# Edits to a minibinder against DnaJ homolog subfamily A member 5

The target was DnaJ homolog subfamily A member 5 from Gammaproteobacteria, possibly a single domain of the protein.

Target sequence: MDYFEQLGVSRSSTTIDIKKAYRKLANKYHPDRNDSVEAKEKFQLIQQAYDVISDPKKRALYLKQNYTVITDPREVADSFWHSAFN

Starting binder, 94 residues: SSELSFTDLLVLLLEVARKELDDPADVYELIIQFRDVVAVVKEGNDKKVEKAAEKLYKLVKNYPKLKQLFRELFQRMAKHNPRFGIAAKIFADN

The site was mostly helical. Binder helix 1 lay against target P73, R74, V76, A77, F80 and W81. Helix 2 ran from target K64, A60 and P56 past F80 to T14, T15 and I16, while helices 4 and 5 reached target F85.

All structures and effects on binding were computed, and none has been checked by experiment. Each round edited the incumbent, the best binder so far, and was compared with it.

## Round 1: F6->L/R18->E/A25->G

Predicted affinity was lower, and the starting design remained the incumbent. In helix 1, R18 had hydrogen-bonded to the backbone of target T71 and rested on P73, whereas glutamate, which cannot donate that bond, only grazed P73. Glycine at 25 loosened helix 2's contact with target K64, while L6 still met target W81. Either weakened contact could have contributed.

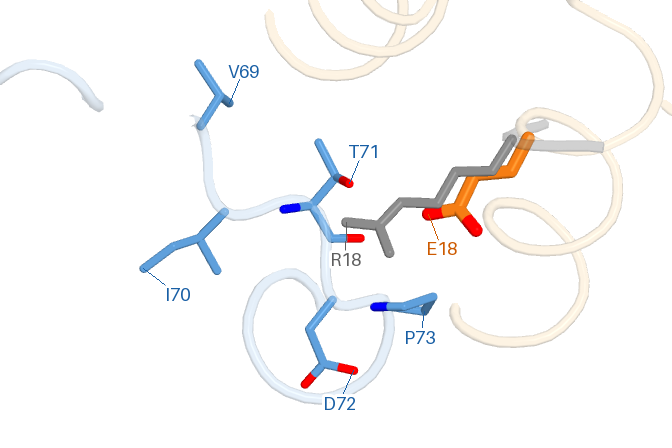
R18->E beside target T71, D72 and P73, with the old side chain gray, the new one orange and target residues blue. Each close-up shows one of several predicted models, with close polar atoms joined by dashes; the text counts only contacts that most of the models share.

## Round 2: Y28->I/F34->L/D36->N

The calculation strongly disfavored these helix 2 edits and gave no reliable binding geometry. Y28 had lain against target A60, L63 and K64, F34 against target F80, and D36 had hydrogen-bonded to target T15. The variant removed two aromatic rings and a charge at once, so the cause could not be assigned.

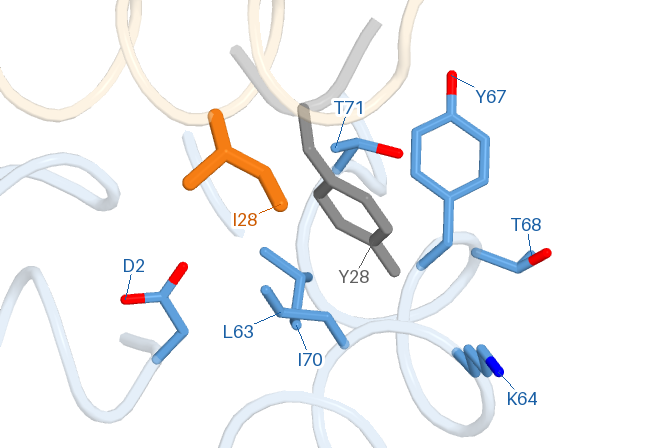
Y28->I with target L63, K64, Y67 and T68.

## Round 3: K19->R/Y28->I/I31->L

Predicted affinity was higher, and this became the incumbent. I28 gave up tyrosine's hydrogen bond to the backbone of target V69 but packed against V69, A60, L63 and K64, a largely nonpolar surface suited to an aliphatic side chain. L31 touched target F80 more lightly than isoleucine had, and position 19 made no lasting target contact as either residue. No edit could be credited individually, but Y28->I alone was unlikely to explain round 2.

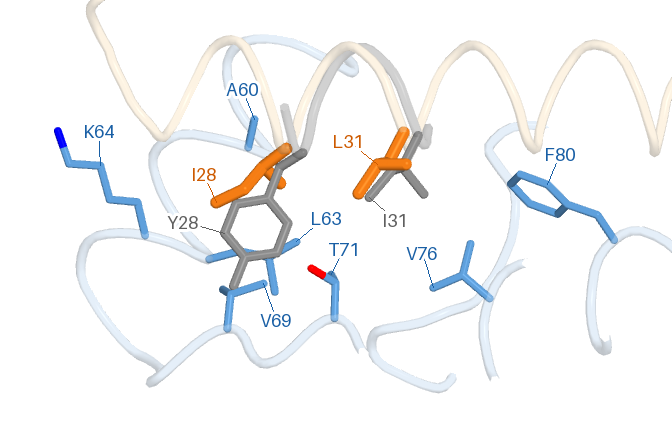
Y28->I and I31->L among target A60, L63, K64, V69 and F80.

## Round 4: E29->L/F34->L/H80->M

This combination had much lower predicted affinity. Each new side chain kept its predecessor's partners: L29 met target P56 and K57, L34 met target F80, and M80 in helix 4 met target F85. Elsewhere, binder T7, V11 and Q33 lost contact with target R74, P73 and P56, respectively. F34->L had also appeared in round 2, which cast suspicion on it without isolating it.

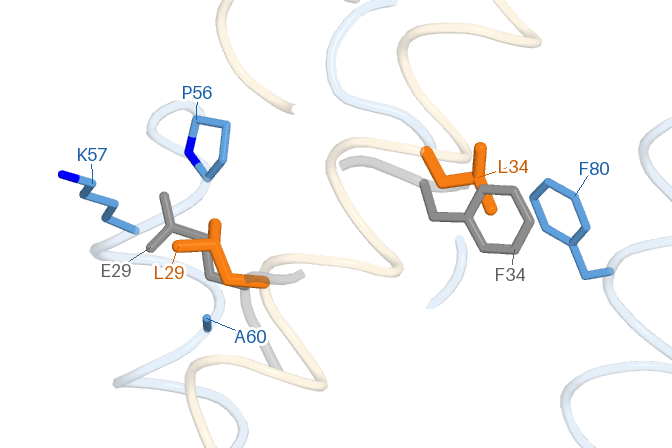
E29->L and F34->L near target P56, K57 and F80.

## Round 5: L10->W/E29->D/K42->Y

The variant was heavily disfavored, with no dependable model of the complex. L10 in helix 1 had fitted against target A77 and F80, where tryptophan may have been too bulky. The edits also shortened E29, beside target P56 and K57, and replaced the K42 amine that had bonded to the backbone of target S83.

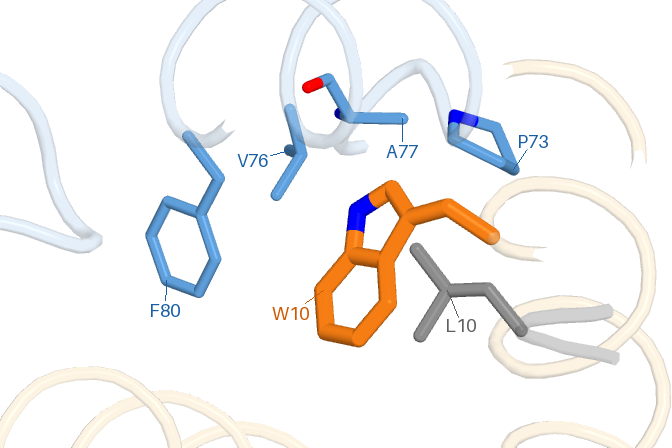
L10->W with target P73, V76, A77 and F80.

## Round 6: L14->V

The calculation favored this single edit, which was carried forward. In the incumbent, L14 of helix 1 had packed against target P73, while valine engaged both P73 and V76. The shorter, branched side chain may have seated the helix better on this nonpolar patch. Binder R35 also gained a hydrogen bond to target S83, and T7 lost contact with target R74.

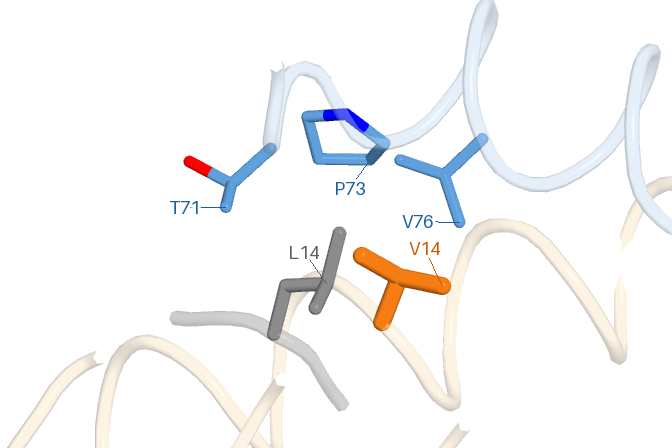
L14->V beside target T71, P73 and V76.

## Round 7: R35->H/V38->I/F84->I

Predicted affinity rose, and all three edits entered the incumbent. H35 retained arginine's contacts with target T14 and F80 and traded its hydrogen bond to S83 for packing against S83 and A84. The larger I38 bridged target F80 and F85, where valine had met A84 and F85. Binder position 84 had no persistent target contact before or after. Fuller packing around target F80, now also engaged by binder L31, was a plausible shared explanation.

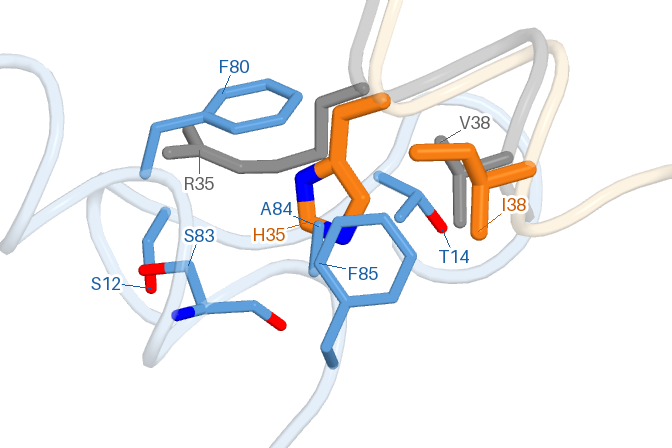
R35->H and V38->I near target T14, F80, S83, A84 and F85.

## Round 8: F6->L/H35->K/V40->A

Predicted affinity fell sharply. F6 had spanned target W81 and F85, but leucine only brushed W81. Likewise, A40 scarcely reached target I16, against which valine had packed. K35 kept histidine's partners and added hydrogen bonds to target S83 and the S12 backbone. Those bonds apparently could not offset the lost nonpolar packing, although lysine itself may have carried a cost.

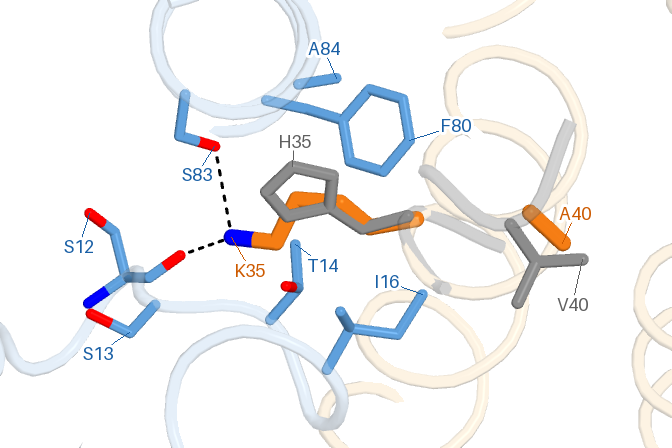
H35->K and V40->A with target S12, T14, I16, F80 and S83.

## Round 9: V14->I/E29->L/M77->L

The calculation disfavored this set by a wide margin. The edited positions kept their partners: target P73, V76 and A77 for I14, P56 and K57 for L29, and F85 for L77 in helix 4. However, binder T7 and L10 lost target W81, and V11 lost target A77, while L10 gained A77 and R18 gained target I70. Isoleucine's extra carbon may have shifted helix 1, though the other edits could have contributed.

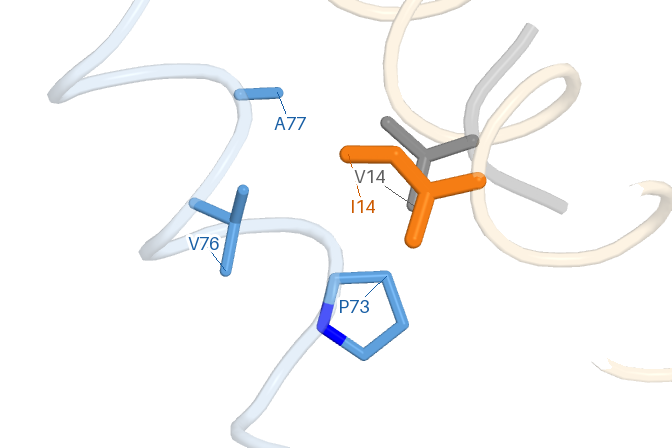
V14->I against target P73, V76 and A77.

## Round 10: T7->I

Predicted affinity was essentially unchanged, and the incumbent stood. Threonine in helix 1 had packed against target W81, and isoleucine reached A77 as well. The added nonpolar contact brought no evident benefit.

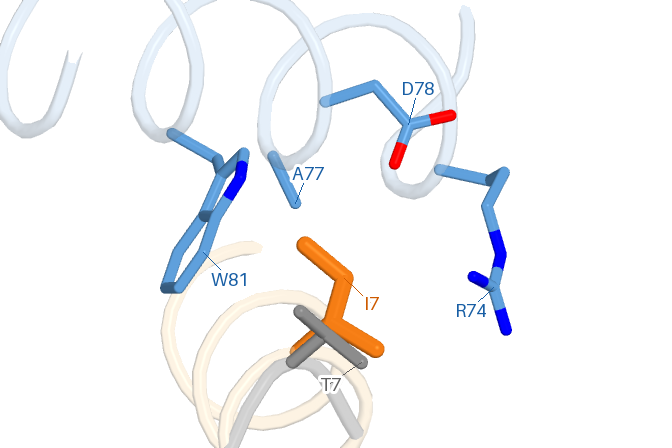
T7->I near target R74, A77, D78 and W81.

## Round 11: P24->E/P64->K/R71->L

These edits gave a far lower predicted affinity. P24, early in helix 2, had only skimmed target K64 and V69, whereas glutamate formed a salt bridge with K64. Binder positions 64 and 71 in helix 4 stayed clear of the target. Binder T7 and L31 lost target W81 and F80, respectively. The contacts at the edited sites did not explain the drop, and removing two prolines may have disturbed the binder's fold.

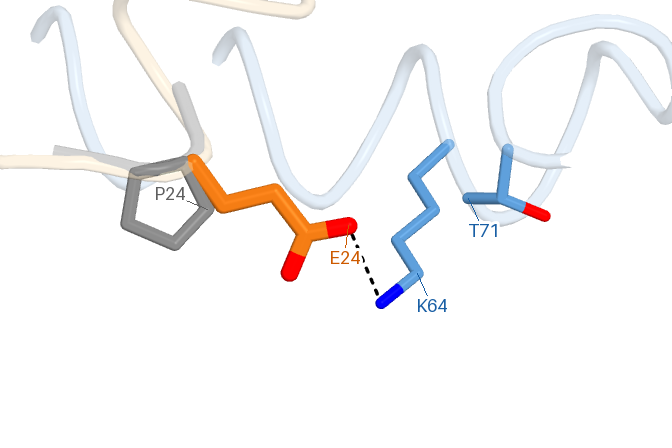
P24->E near target K64 and T71, with the earlier binder superimposed on the new pose.

## Round 12: E15->Q/I32->M/E43->R

The variant was strongly disfavored. I32 in helix 2 had covered target P56, R59 and A60, and the more flexible methionine left P56 for L63. R43 exchanged glutamate's packing on target I16 for a salt bridge with D17, while Q15 still met target P73. Lost packing, including that of binder T7 on target W81, may have outweighed the new charge pair.

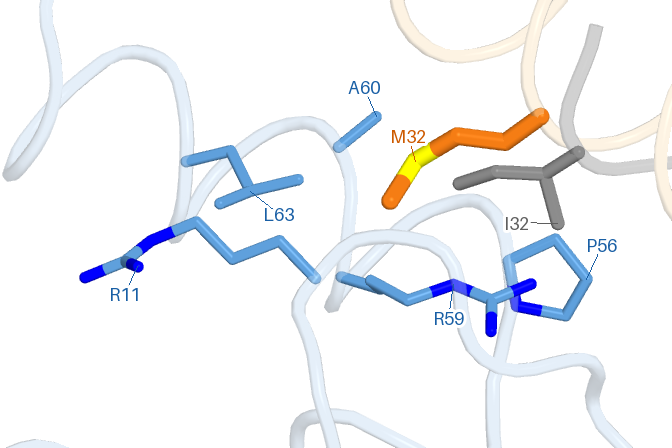
I32->M among target P56, R59, A60 and L63.

## Round 13: I28->L/L31->M/Q33->M

Predicted affinity was much lower after these helix 2 edits. L28 kept target A60 but exchanged K64 for L63 and V69. M31 added target V76 to its contact with F80, and M33 stayed on target P56. Meanwhile, binder T7 and L10 both lost target W81, suggesting that repacking helix 2 had displaced helix 1.

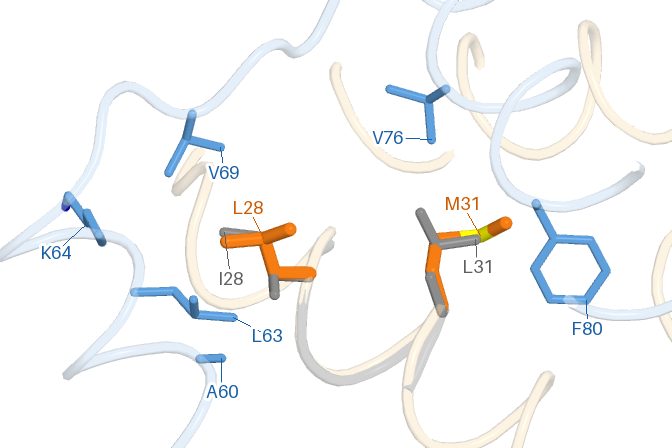
I28->L and L31->M with target A60, L63, K64, V69, V76 and F80.

## Round 14: D23->Q/E29->Y/I32->L

The calculation weighed heavily against this variant and left its placement uncertain. Glutamine removed the charge with which loop residue D23 had paired with target K64. Tyrosine added bulk where E29 had met target P56 and K57, and leucine altered the branching that I32 had presented to target P56, R59 and A60. Their separate effects were unresolved.

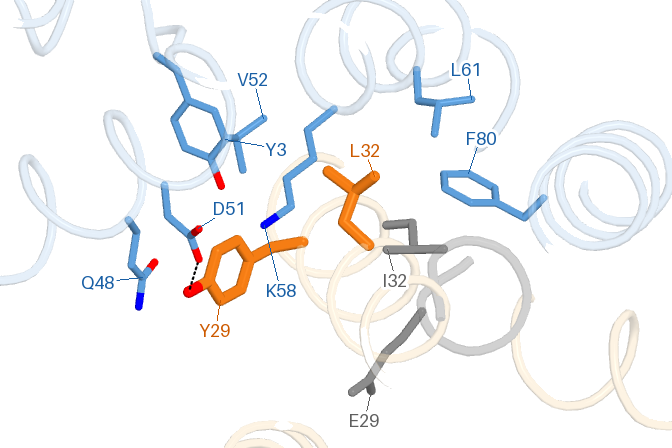
I32->L and E29->Y with target Y3, Q48, D51, V52, K58 and L61.

## Round 15: F34->D

This edit alone greatly lowered predicted affinity, and no convincing complex emerged. F34 in helix 2 had packed against target F80. Aspartate probably both removed that aromatic contact and placed a charge in nonpolar surroundings.

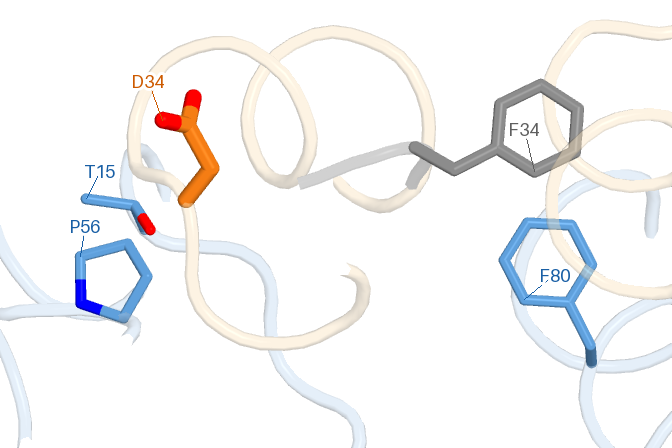
F34->D near target T15, P56 and F80, with the variant superimposed on the earlier design's pose.

## Round 16: E29->L/H35->A/K48->E

The calculation rated this variant about level with the incumbent, which was retained. A35 kept only target F80 from histidine's partners, although binder I38 picked up target A84. L29 still met target P56 and K57, and position 48 in helix 3 remained off the interface. Unless the edits offset one another, H35 was dispensable and E29->L was not the main cause of the losses in rounds 4 and 9.

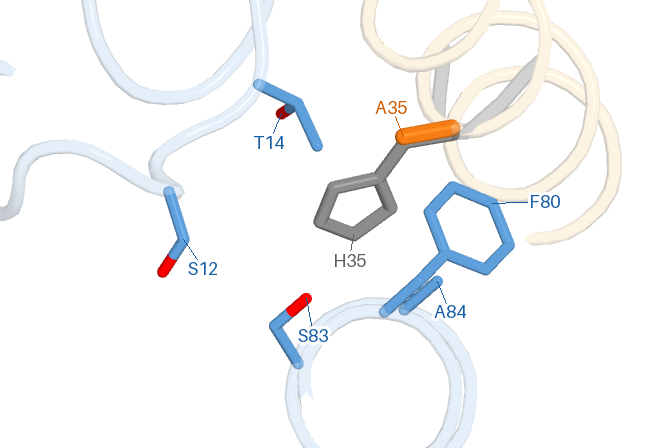
H35->A beside target T14, F80, S83 and A84.

## Round 17: F34->Y

Predicted affinity dropped steeply. Tyrosine still packed against target F80, but binder T7 lost target W81 and V11 lost target A77, despite some new contacts along helix 2. The added hydroxyl may have been too large or too polar for this position, disturbing the neighboring helix.

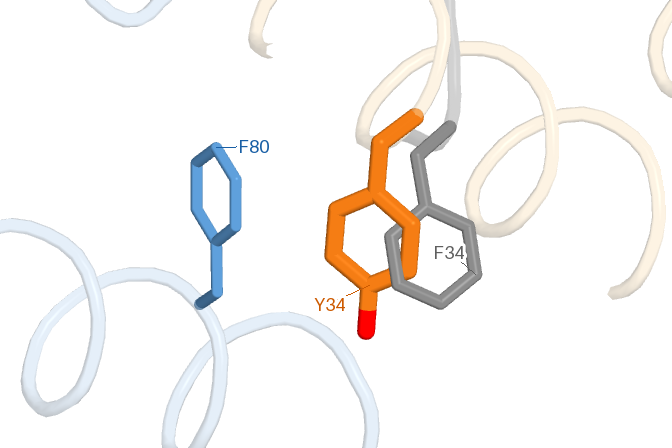
F34->Y against target F80.

## The best design and what the target wants

The best design came from round 7 and carried L14->V/K19->R/Y28->I/I31->L/R35->H/V38->I/F84->I. Its predicted affinity was far higher than that of the starting binder, and its interface was modeled with confidence.

Final sequence: SSELSFTDLLVLLVEVARRELDDPADVIELLIQFHDVIAVVKEGNDKKVEKAAEKLYKLVKNYPKLKQLFRELFQRMAKHNPRIGIAAKIFADN

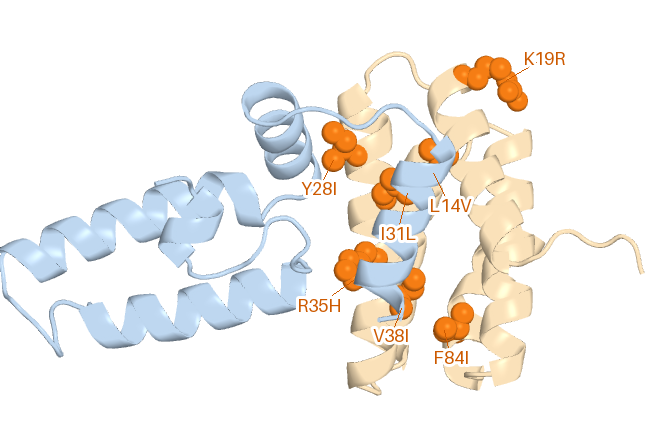
The final complex, with the target pale blue, the binder pale orange and side chains that differ from the start as orange spheres.

The predictions favored closely fitted nonpolar packing around target F80, W81 and F85, supplied by binder F6, L10, L31, F34 and I38. The clearest preferences, each from single edits, were phenylalanine at 34 over aspartate or tyrosine, and valine at 14 over leucine, facing target P73 and V76. Grouped edits gave weaker support for isoleucine at 28 and 32 against the target helix bearing P56 and A60, and for valine at 40 against target I16.

The favored design also retained polar links from binder D8 to target R74, R18 to the T71 backbone, D23 to K64 and D36 to T15, none tested alone. Binder position 7 tolerated isoleucine, and 29 and 35 appeared to have some latitude.

The predictions argued against polarity at binder position 34 and, less directly, against shrinking F6 or enlarging L10 or V14. New salt bridges and hydrogen bonds did not rescue the variants that gained them, and several disfavored designs loosened helix 1 from target W81, making that packing worth preserving.